A tryptophan on a helix, flanked by lysines and followed by a stretch of hydrophobic side chains, marks this site on a bacterial STAS/SEC14 domain-containing protein. Beside it lie loops rich in glycine and serine. The binder is an antibody Fv. All structures here are predicted, and every binding outcome is computed from them rather than measured.

Target: MIDLIDIGIDDALAFRVEGSITKDEMTTVLNHAREKIEAHDTIVLFEQIDSFGSVEMGALVEEFKYLFEVGISNIRKAAVLTDKKWVTKVVALEDKVFKSIEMKCFPISEREAAIAFLREA

Starting antibody: VH: QVQLQQSGPRLVRPSQTLSLTCAISGDSIKTSAAWWSWIRQSPSRGLEWLGRTFYLYGWINEYAVSVKSRITVNPDTSRNQFTLQLNSVTPEDTALYYCARSLGIGNPGALAYWGQGTLVTVSS VL: QSALTQPASVSGSPGQSITISCTGTSSNIGYSKEVTWYQQHPDKAPKVLLYYVNKRPSGVSSRFSGSKSGNTASLTISGLQAEDQADYHCSSTDRDDDVVFGGGTKLTVL

Computed backbone of the complex, before any changes:
């Protein structure tokens, strides 16, 4: 499941992931990302990751990774909220690969700190 | 379809390095979006997870606290396999060793595909 | 010494329901949604029955169900059959992302 959420930032794409993500859910998120980029030129990401699902999820993660590489110049900051240590390690690698994006991980309980990070210039 | 084939020596002397290989067919170690683990089983200790590897933007390794100082798990994309190296073994390391693949990226502890097992004896 | 506690053995008759418990701490079972149950027949590798507490992979019978309350996970096998005679293991991810196992439960079908 992937749900769009509102964090009170106009140029933000914010979503929550729990369990498996369907192809339709991923398509919806990517379409919303395109709309935000068209409206604001650059955006920030707020990604809350409660859990990941099955093998189908792995294929969707690969597709999402590819789309980020194509659109990387349109993203300036990303906040990843998770209590899973392995996700934190993935984000550390992403930060090294995608040098134009300032990325930071937060515990799920620190939503307001993540929002503050995204609002900083 | 996914098959894991194990190989390696069955007898290792104390203080030496235990080395096992897991060859993968029907799947790709780099592109599958799955975790690749080593587990062992003994009558006295039951099942023990030892460590795992995963590729996303780079290789991520995770090792059980109990063996962290002695273990290395090495992926090899060119041969589509991964290895276990466990240094400074003692008779307590005698066990049936398995390699395994997780169900998916989000469930690294749900081990859906297993190798045939390799009984390794650590003895003088 | 296993991080998770299971009964050493349970038994039941064909057609009965049985439950196997798996008790941990607030750092593993009480913390994580990643609770997995395995069935292991003699001389075979373990086979996943349930993951994420109660989800069944394709091909696993609906007779296997799972639950979790506090620090205890439970596997329930309904309509017990002779082929259910096996060892059953639980596992959980802990706060350090380690996978920890129970000691195993031998199920005998009488």
């Amino acid at each position: 499941m992937i749900d769009l959420i509102d964090i009170g930032i106009d140029d933000a794409l914010a979503f929550r992931v729990e369990g498996s993500i369907t192809k339709d859910e991923m398509t919806t998120v990517l379409n919303h990302a395109r709309e935000k980029i068209e409206a604001h030129d650059t955006i920030v990401l707020f990604e809350q990751i409660d859990s990941f699902g099955s093998v189908e999820m792995g294929a969707l993660v690969e597709e999402f990774k590819y789309l980020f590489e194509v659109g990387i110049s349109n993203i300036r900051k990303a906040a990843v909220l998770t209590d899973k240590k392995w996700v934190t390690k993935v984000v550390a690698l992403e930060d090294k690969v995608f040098k134009s994006i300032e990325m930071k991980c937060f515990p799920i309980s620190e939503r307001e700190a993540a929002i503050a990070f995204l609002r900083e210039a | 379809q996914v098959q894991l084939q194990q190989s390696g020596p069955r007898l290792v002397r104390p203080s030496q390095t235990l080395s096992l290989t897991c060859a993968i067919s029907g799947d790709s170690i780099k592109t599958s979006a799955a975790w690749w683990s080593w587990i062992r089983q003994s009558p006295s200790r039951g099942l023990e997870w030892l460590g795992r590897t995963f590729y996303l933007y780079g290789w991520i390794n995770e090792y059980a606290v109990s063996v962290k100082s002695r273990i290395t798990v090495n992926p090899d994309t060119s041969r589509n396999q991964f290895t276990l190296q466990l240094n400074s073994v003692t008779p307590e390391d005698t066990a049936l060793y398995y390699c395994a693949r997780s169900l998916g990226i989000g469930n690294p502890g749900a081990l859906a595909y297993w190798g045939q097992g390799t009984l390794v004896t650590v003895s003088s | 010494q296993s991080a998770l506690t299971q009964p050493a053995s349970v038994s039941g008759s064909p057609g009965q329901s049985i439950t196997i418990s798996c008790t941990g701490t607030s750092s593993n079972i009480g913390y994580s949604k990643e609770v997995t149950w395995y069935q292991q027949h003699p001389d075979k590798a373990p086979k996943v029955l349930l993951y994420y507490v109660n989800k069944r992979p394709s091909g696993v019978s609906s007779r296997f169900s799972g639950s979790k309350s506090g620090n205890t996970a439970s596997l329930t096998i309904s309509g017990l059959q002779a082929e259910d005679q096996a060892d059953y293991h639980c596992s959980s991810t802990d706060r350090d992302d380690d996978v920890v196992f129970g000691g195993g439960t031998k199920l005998t079908v009488l």

Numbering is sequential along each chain. Antibody residues are labelled heavy or light, and all others belong to the target. At the start, heavy Trp35 and heavy Ile105 rest against the target's Trp86, while light Glu34, light Asp96 and heavy Glu62 pair with Lys84, Lys85 and Lys89, respectively.

The first design changes light lysine 55 to asparagine and is predicted to improve binding. The lysine has no lasting contact, whereas the asparagine grazes Ser20 and Ser54. Nearby, light Tyr52 meets Gly19 and moves its hydrogen bond from the target's Phe52 backbone to Ser51, so the benefit may be indirect. This becomes the current lead.

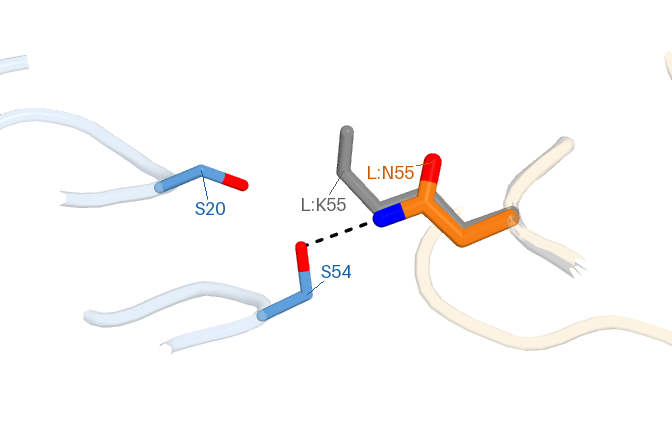
Light lysine 55 (gray) to asparagine (orange) near target Ser20 and Ser54 (blue), with the old binder laid onto the new pose. The close-ups each come from a single predicted structure, whose polar contacts are dashed; a bond that most other predictions lack is treated as absent in the text.

Mutating heavy isoleucine 105 to phenylalanine lowers predicted affinity. The ring keeps the isoleucine's contacts with Val61 and Trp86 and adds target Phe52 and Met57, while light Tyr52 leaves Gly19. The contacts do not readily explain the decline.

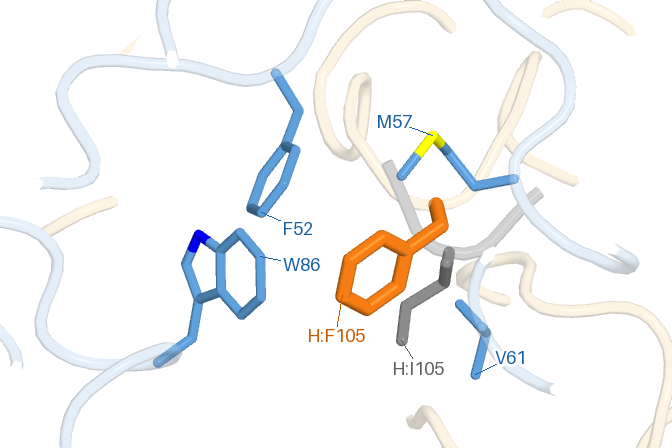
Heavy isoleucine 105 to phenylalanine, with target Phe52, Met57, Val61 and Trp86.

Together, heavy phenylalanine 54 to leucine, heavy glycine 106 to phenylalanine and light tyrosine 52 to phenylalanine are predicted to strengthen binding. Heavy Phe106 lies against target Phe52, which the glycine only brushes. Light Phe52 loses the Ser51 hydrogen bond but meets that same target residue, and heavy Leu54 gives up a faint touch on Val90. An aromatic cluster may be the gain, though no mutation is tested alone. All three carry forward.

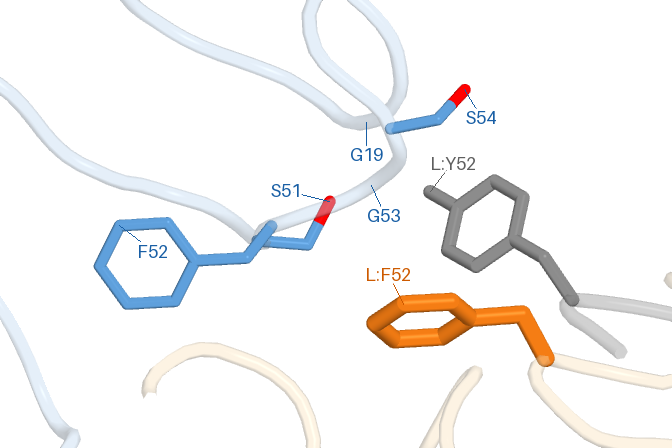
Light tyrosine 52 to phenylalanine, with target Gly19, Ser51, Phe52 and Gly53.

With light aspartate 97 to serine, the antibody is predicted to bind much more weakly. The aspartate hydrogen-bonds to the backbone of Lys85 and Trp86, which serine hardly reaches. A carboxylate suits the exposed amides at the start of a helix, and a short, neutral side chain is probably a poor substitute.

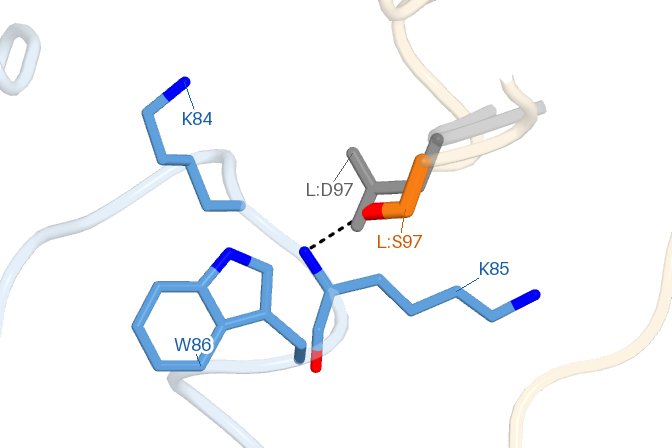
Light aspartate 97 to serine, beside target Lys84, Lys85 and Trp86.

Pairing heavy tryptophan 59 to serine with heavy isoleucine 60 to valine is predicted to impair binding. Serine loses a glancing contact with Leu93, while valine retains Lys89, Val90 and Leu93. Heavy Leu56 and heavy Tyr57 both come off Val90, suggesting that the loop sits more loosely.

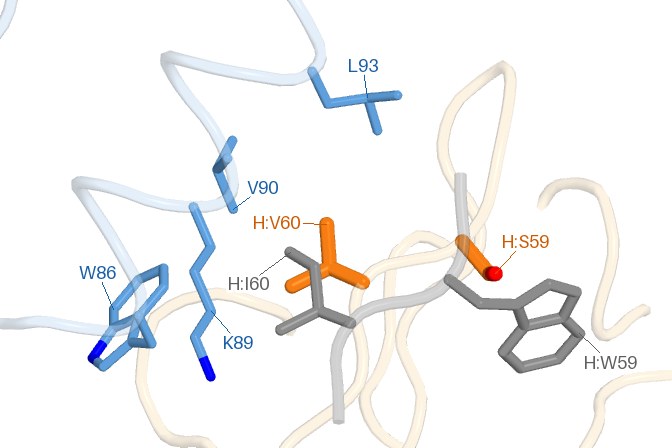
Heavy isoleucine 60 to valine and tryptophan 59 to serine, near target Lys89, Val90 and Leu93.

The next design combines heavy leucine 56 to arginine, heavy isoleucine 105 to proline and light phenylalanine 52 to tyrosine, and predicted affinity is far lower. Arginine keeps Val90 but brings positive charge close to Lys65, and proline nearly loses Trp86. The tyrosine gains hydrogen bonds to Gly19 and Ser51 as the pose shifts. Repulsion and lost packing plausibly outweigh those bonds.

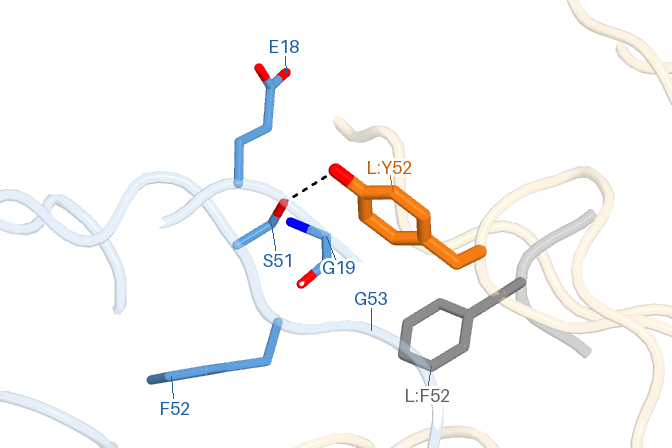
Light phenylalanine 52 to tyrosine, with target Gly19, Ser51 and Phe52.

Changing heavy phenylalanine 106 to glycine and light lysine 33 to aspartate makes the antibody less likely to bind, by the model. Glycine only skims target Phe52, and aspartate drops the lysine's contact with Ser51. Either loss could contribute.

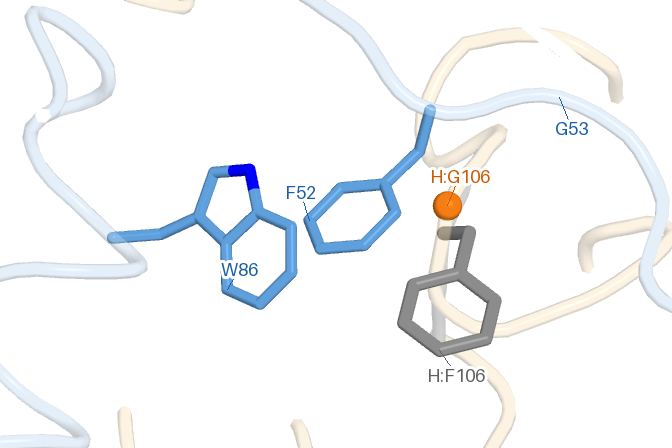
Heavy phenylalanine 106 to glycine, near target Phe52, Gly53 and Trp86.

A design with heavy leucine 56 to tyrosine, heavy glycine 104 to threonine and heavy isoleucine 105 to phenylalanine is predicted to bind more tightly. Heavy Tyr56 keeps Val90 and takes over the Glu94 hydrogen bond from heavy Tyr57. Heavy Thr104 makes no stable contact, and heavy Phe105 spans Trp86 and Val90. That phenylalanine was unfavorable alone, so either its new surroundings suit it or the other mutations compensate. This is now the current lead.

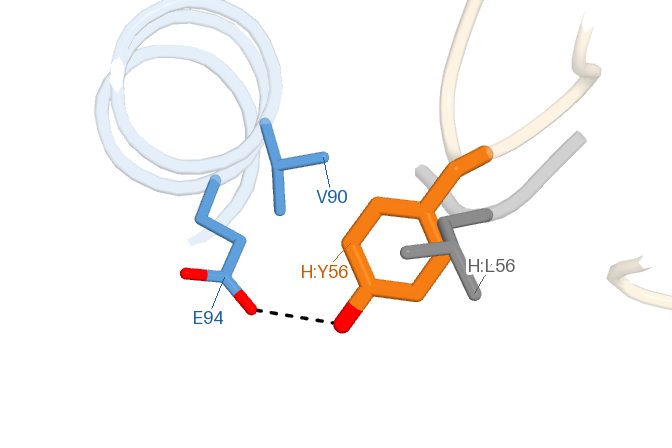
Heavy leucine 56 to tyrosine, with target Val90 and Glu94.

Heavy tryptophan 35 to methionine, heavy phenylalanine 105 to aspartate and light phenylalanine 52 to methionine are predicted to weaken binding greatly. The model cannot place this antibody reliably, so its contacts are unknown. Removing two rings from around Trp86 and introducing a charge there is a plausible cause.

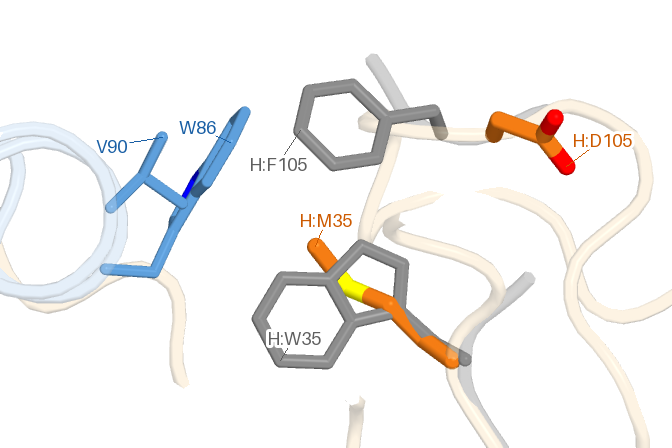
Heavy phenylalanine 105 to aspartate and tryptophan 35 to methionine, laid onto the earlier pose near target Trp86 and Val90.

Mutating heavy tyrosine 56 to histidine leaves predicted affinity about the same. Histidine, also a polar ring, reproduces both the Val90 contact and the Glu94 hydrogen bond. The current lead keeps its tyrosine.

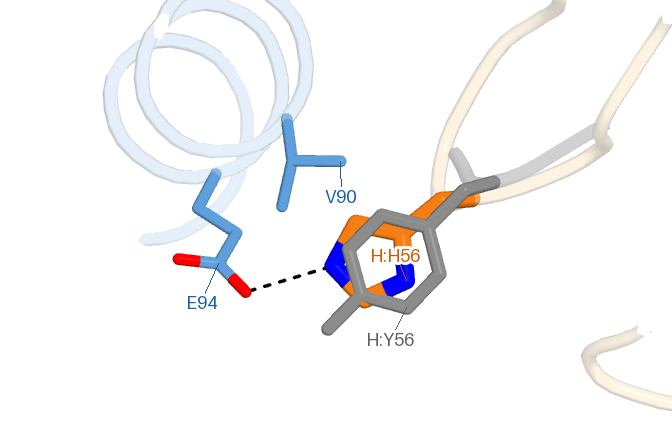
Heavy tyrosine 56 to histidine, with target Val90 and Glu94.

After heavy phenylalanine 105 to leucine and light aspartate 97 to tyrosine, the antibody is far less likely to bind, by the model. No dependable pose emerges. Given the serine result at light 97, loss of the aspartate's backbone bonds is the likelier cause.

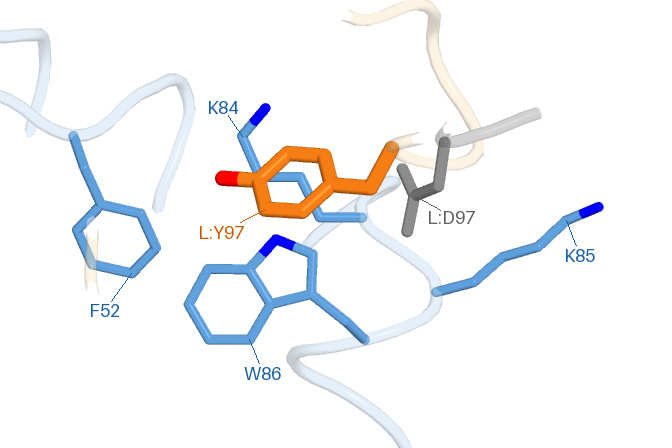
Light aspartate 97 to tyrosine, laid onto the earlier pose near target Lys85 and Trp86.

Combining heavy tyrosine 56 to leucine, heavy tryptophan 59 to serine and heavy phenylalanine 105 to methionine leaves predicted binding essentially unchanged. Leucine loses Glu94 and methionine loses Trp86, though both keep Val90, and heavy 59 has no steady contact either way. New bonds from heavy Asn107 to the backbone of target Phe52 and Gly53 may compensate. The current lead stands.

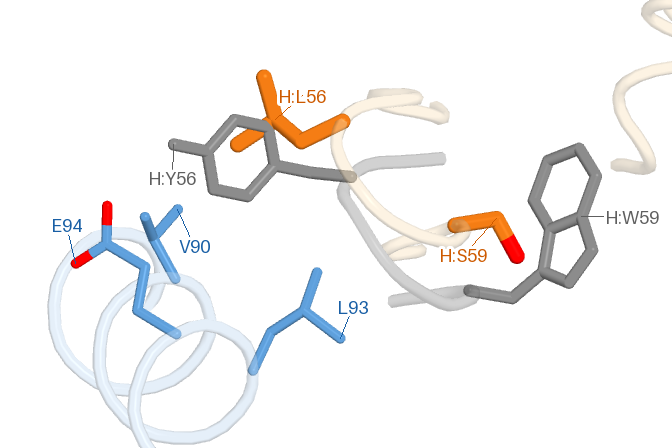
Heavy tyrosine 56 to leucine and tryptophan 59 to serine, near target Val90, Leu93 and Glu94.

With heavy tyrosine 56 to phenylalanine and heavy phenylalanine 106 to methionine, predicted affinity is lower. Heavy Phe56 loses Glu94, while methionine still meets target Phe52. Since the preceding design tolerates losing the Glu94 bond, the missing ring at heavy 106 may matter, but the two are not separated.

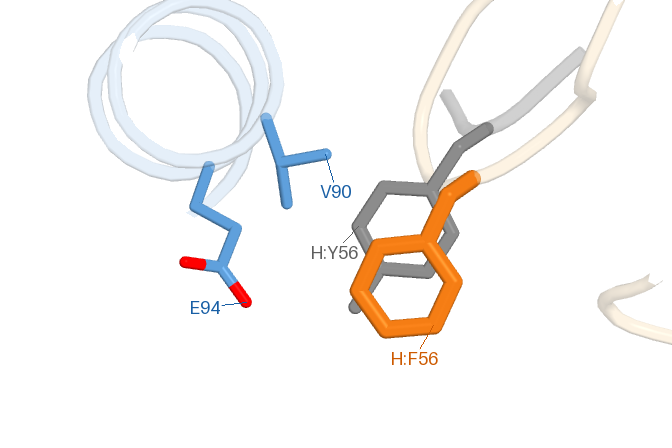
Heavy tyrosine 56 to phenylalanine, with target Val90 and Glu94.

Heavy tyrosine 57 to methionine with light lysine 33 to glutamine is predicted to improve binding. The flexible methionine keeps Val97 and Phe98 and adds Glu94, while glutamine lets go of Ser51. Heavy Phe106 now reaches Val55 and Leu60, and heavy Asn107 bonds to the Gly53 backbone, suggesting a closer overall fit. Both mutations join the current lead.

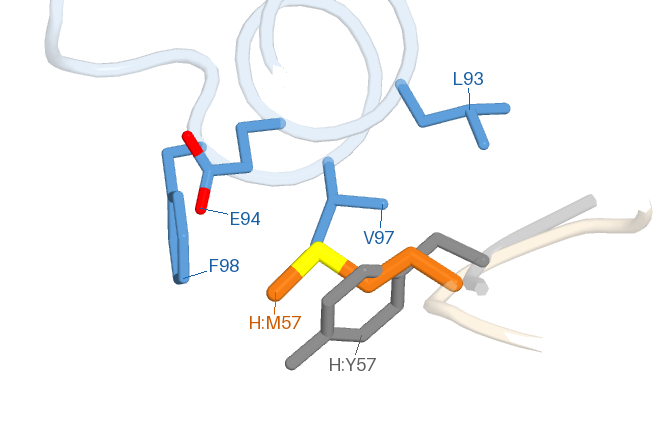
Heavy tyrosine 57 to methionine, with target Glu94, Val97 and Phe98.

Heavy isoleucine 60 to lysine, light asparagine 55 to tyrosine and light aspartate 97 to tyrosine are predicted to impair binding severely. The pose is too uncertain to read. The design removes the backbone-binding aspartate and puts a charge where isoleucine covers Val90 and Leu93, and both probably hurt.

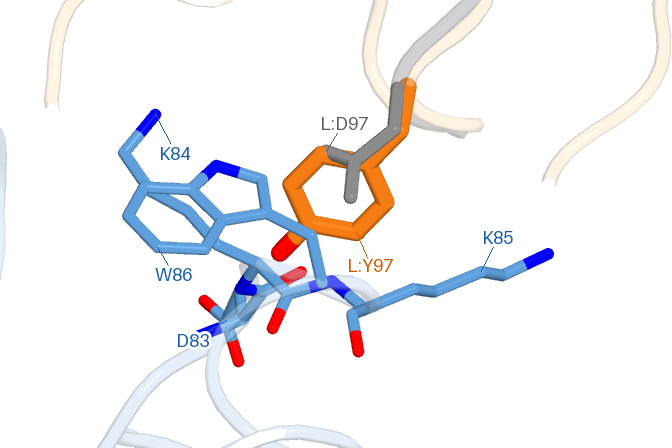
Light aspartate 97 to tyrosine, laid onto the earlier pose near target Asp83 through Trp86.

With heavy asparagine 107 to phenylalanine, heavy proline 108 to glutamine and light phenylalanine 52 to tyrosine, the antibody is predicted to bind far more weakly. Heavy Phe107 loses the Gly53 bond and heavy Phe105 leaves Val90, although glutamine keeps Trp86 and tyrosine bonds to Ser51. Replacing the asparagine and the rigid proline may unsettle the heavy loop.

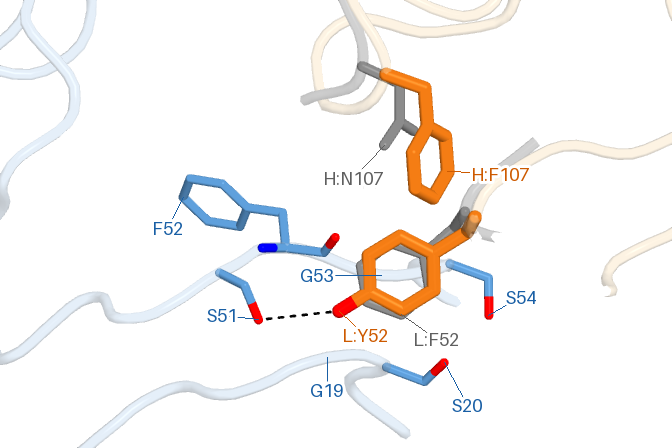
Light phenylalanine 52 to tyrosine and heavy asparagine 107 to phenylalanine, near target Gly19, Ser51, Phe52 and Gly53.

The best design is the current lead, with a confidently modelled interface and predicted affinity far above the start. It carries heavy Leu54, Tyr56, Met57, Thr104, Phe105 and Phe106, and light Gln33, Phe52 and Asn55.

Its sequence: VH: QVQLQQSGPRLVRPSQTLSLTCAISGDSIKTSAAWWSWIRQSPSRGLEWLGRTLYYMGWINEYAVSVKSRITVNPDTSRNQFTLQLNSVTPEDTALYYCARSLTFFNPGALAYWGQGTLVTVSS VL: QSALTQPASVSGSPGQSITISCTGTSSNIGYSQEVTWYQQHPDKAPKVLLYFVNNRPSGVSSRFSGSKSGNTASLTISGLQAEDQADYHCSSTDRDDDVVFGGGTKLTVL

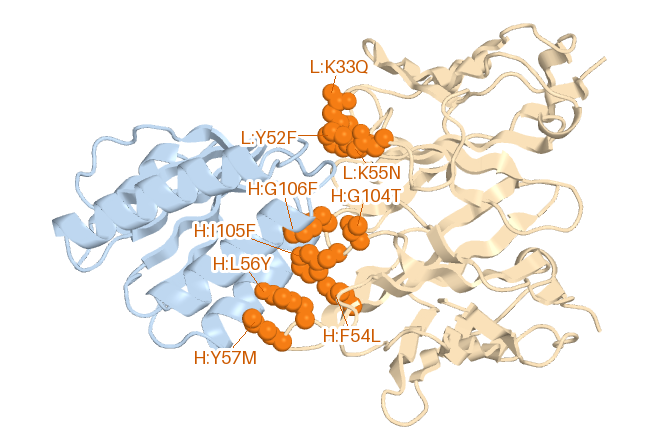
The final complex, with the target pale blue, the antibody pale orange and side chains that differ from the start as orange spheres.

For this target, the predictions most clearly favor an aspartate at light 97 to hold the backbone of Lys85 and Trp86. Acids at light 34, light 96 and heavy 62 pair with the nearby lysines, though their contribution is untested. Heavy Trp35, Phe105 and Pro108 surround the target's Trp86, and heavy Ile60 and Met57 cover the hydrophobic surface beyond it. Heavy 56 accepts tyrosine or histidine against Val90 and Glu94. At the loop around target Phe52, the favored combination is phenylalanine at heavy 106 and light 52, with heavy Asn107 bonding to the backbone.

The predictions argue against replacing light Asp97. With less certainty, since these mutations come in groups, they also disfavor charges at heavy 56, 60 and 105, loss of the ring at heavy 106, and replacement of heavy Asn107 and Pro108.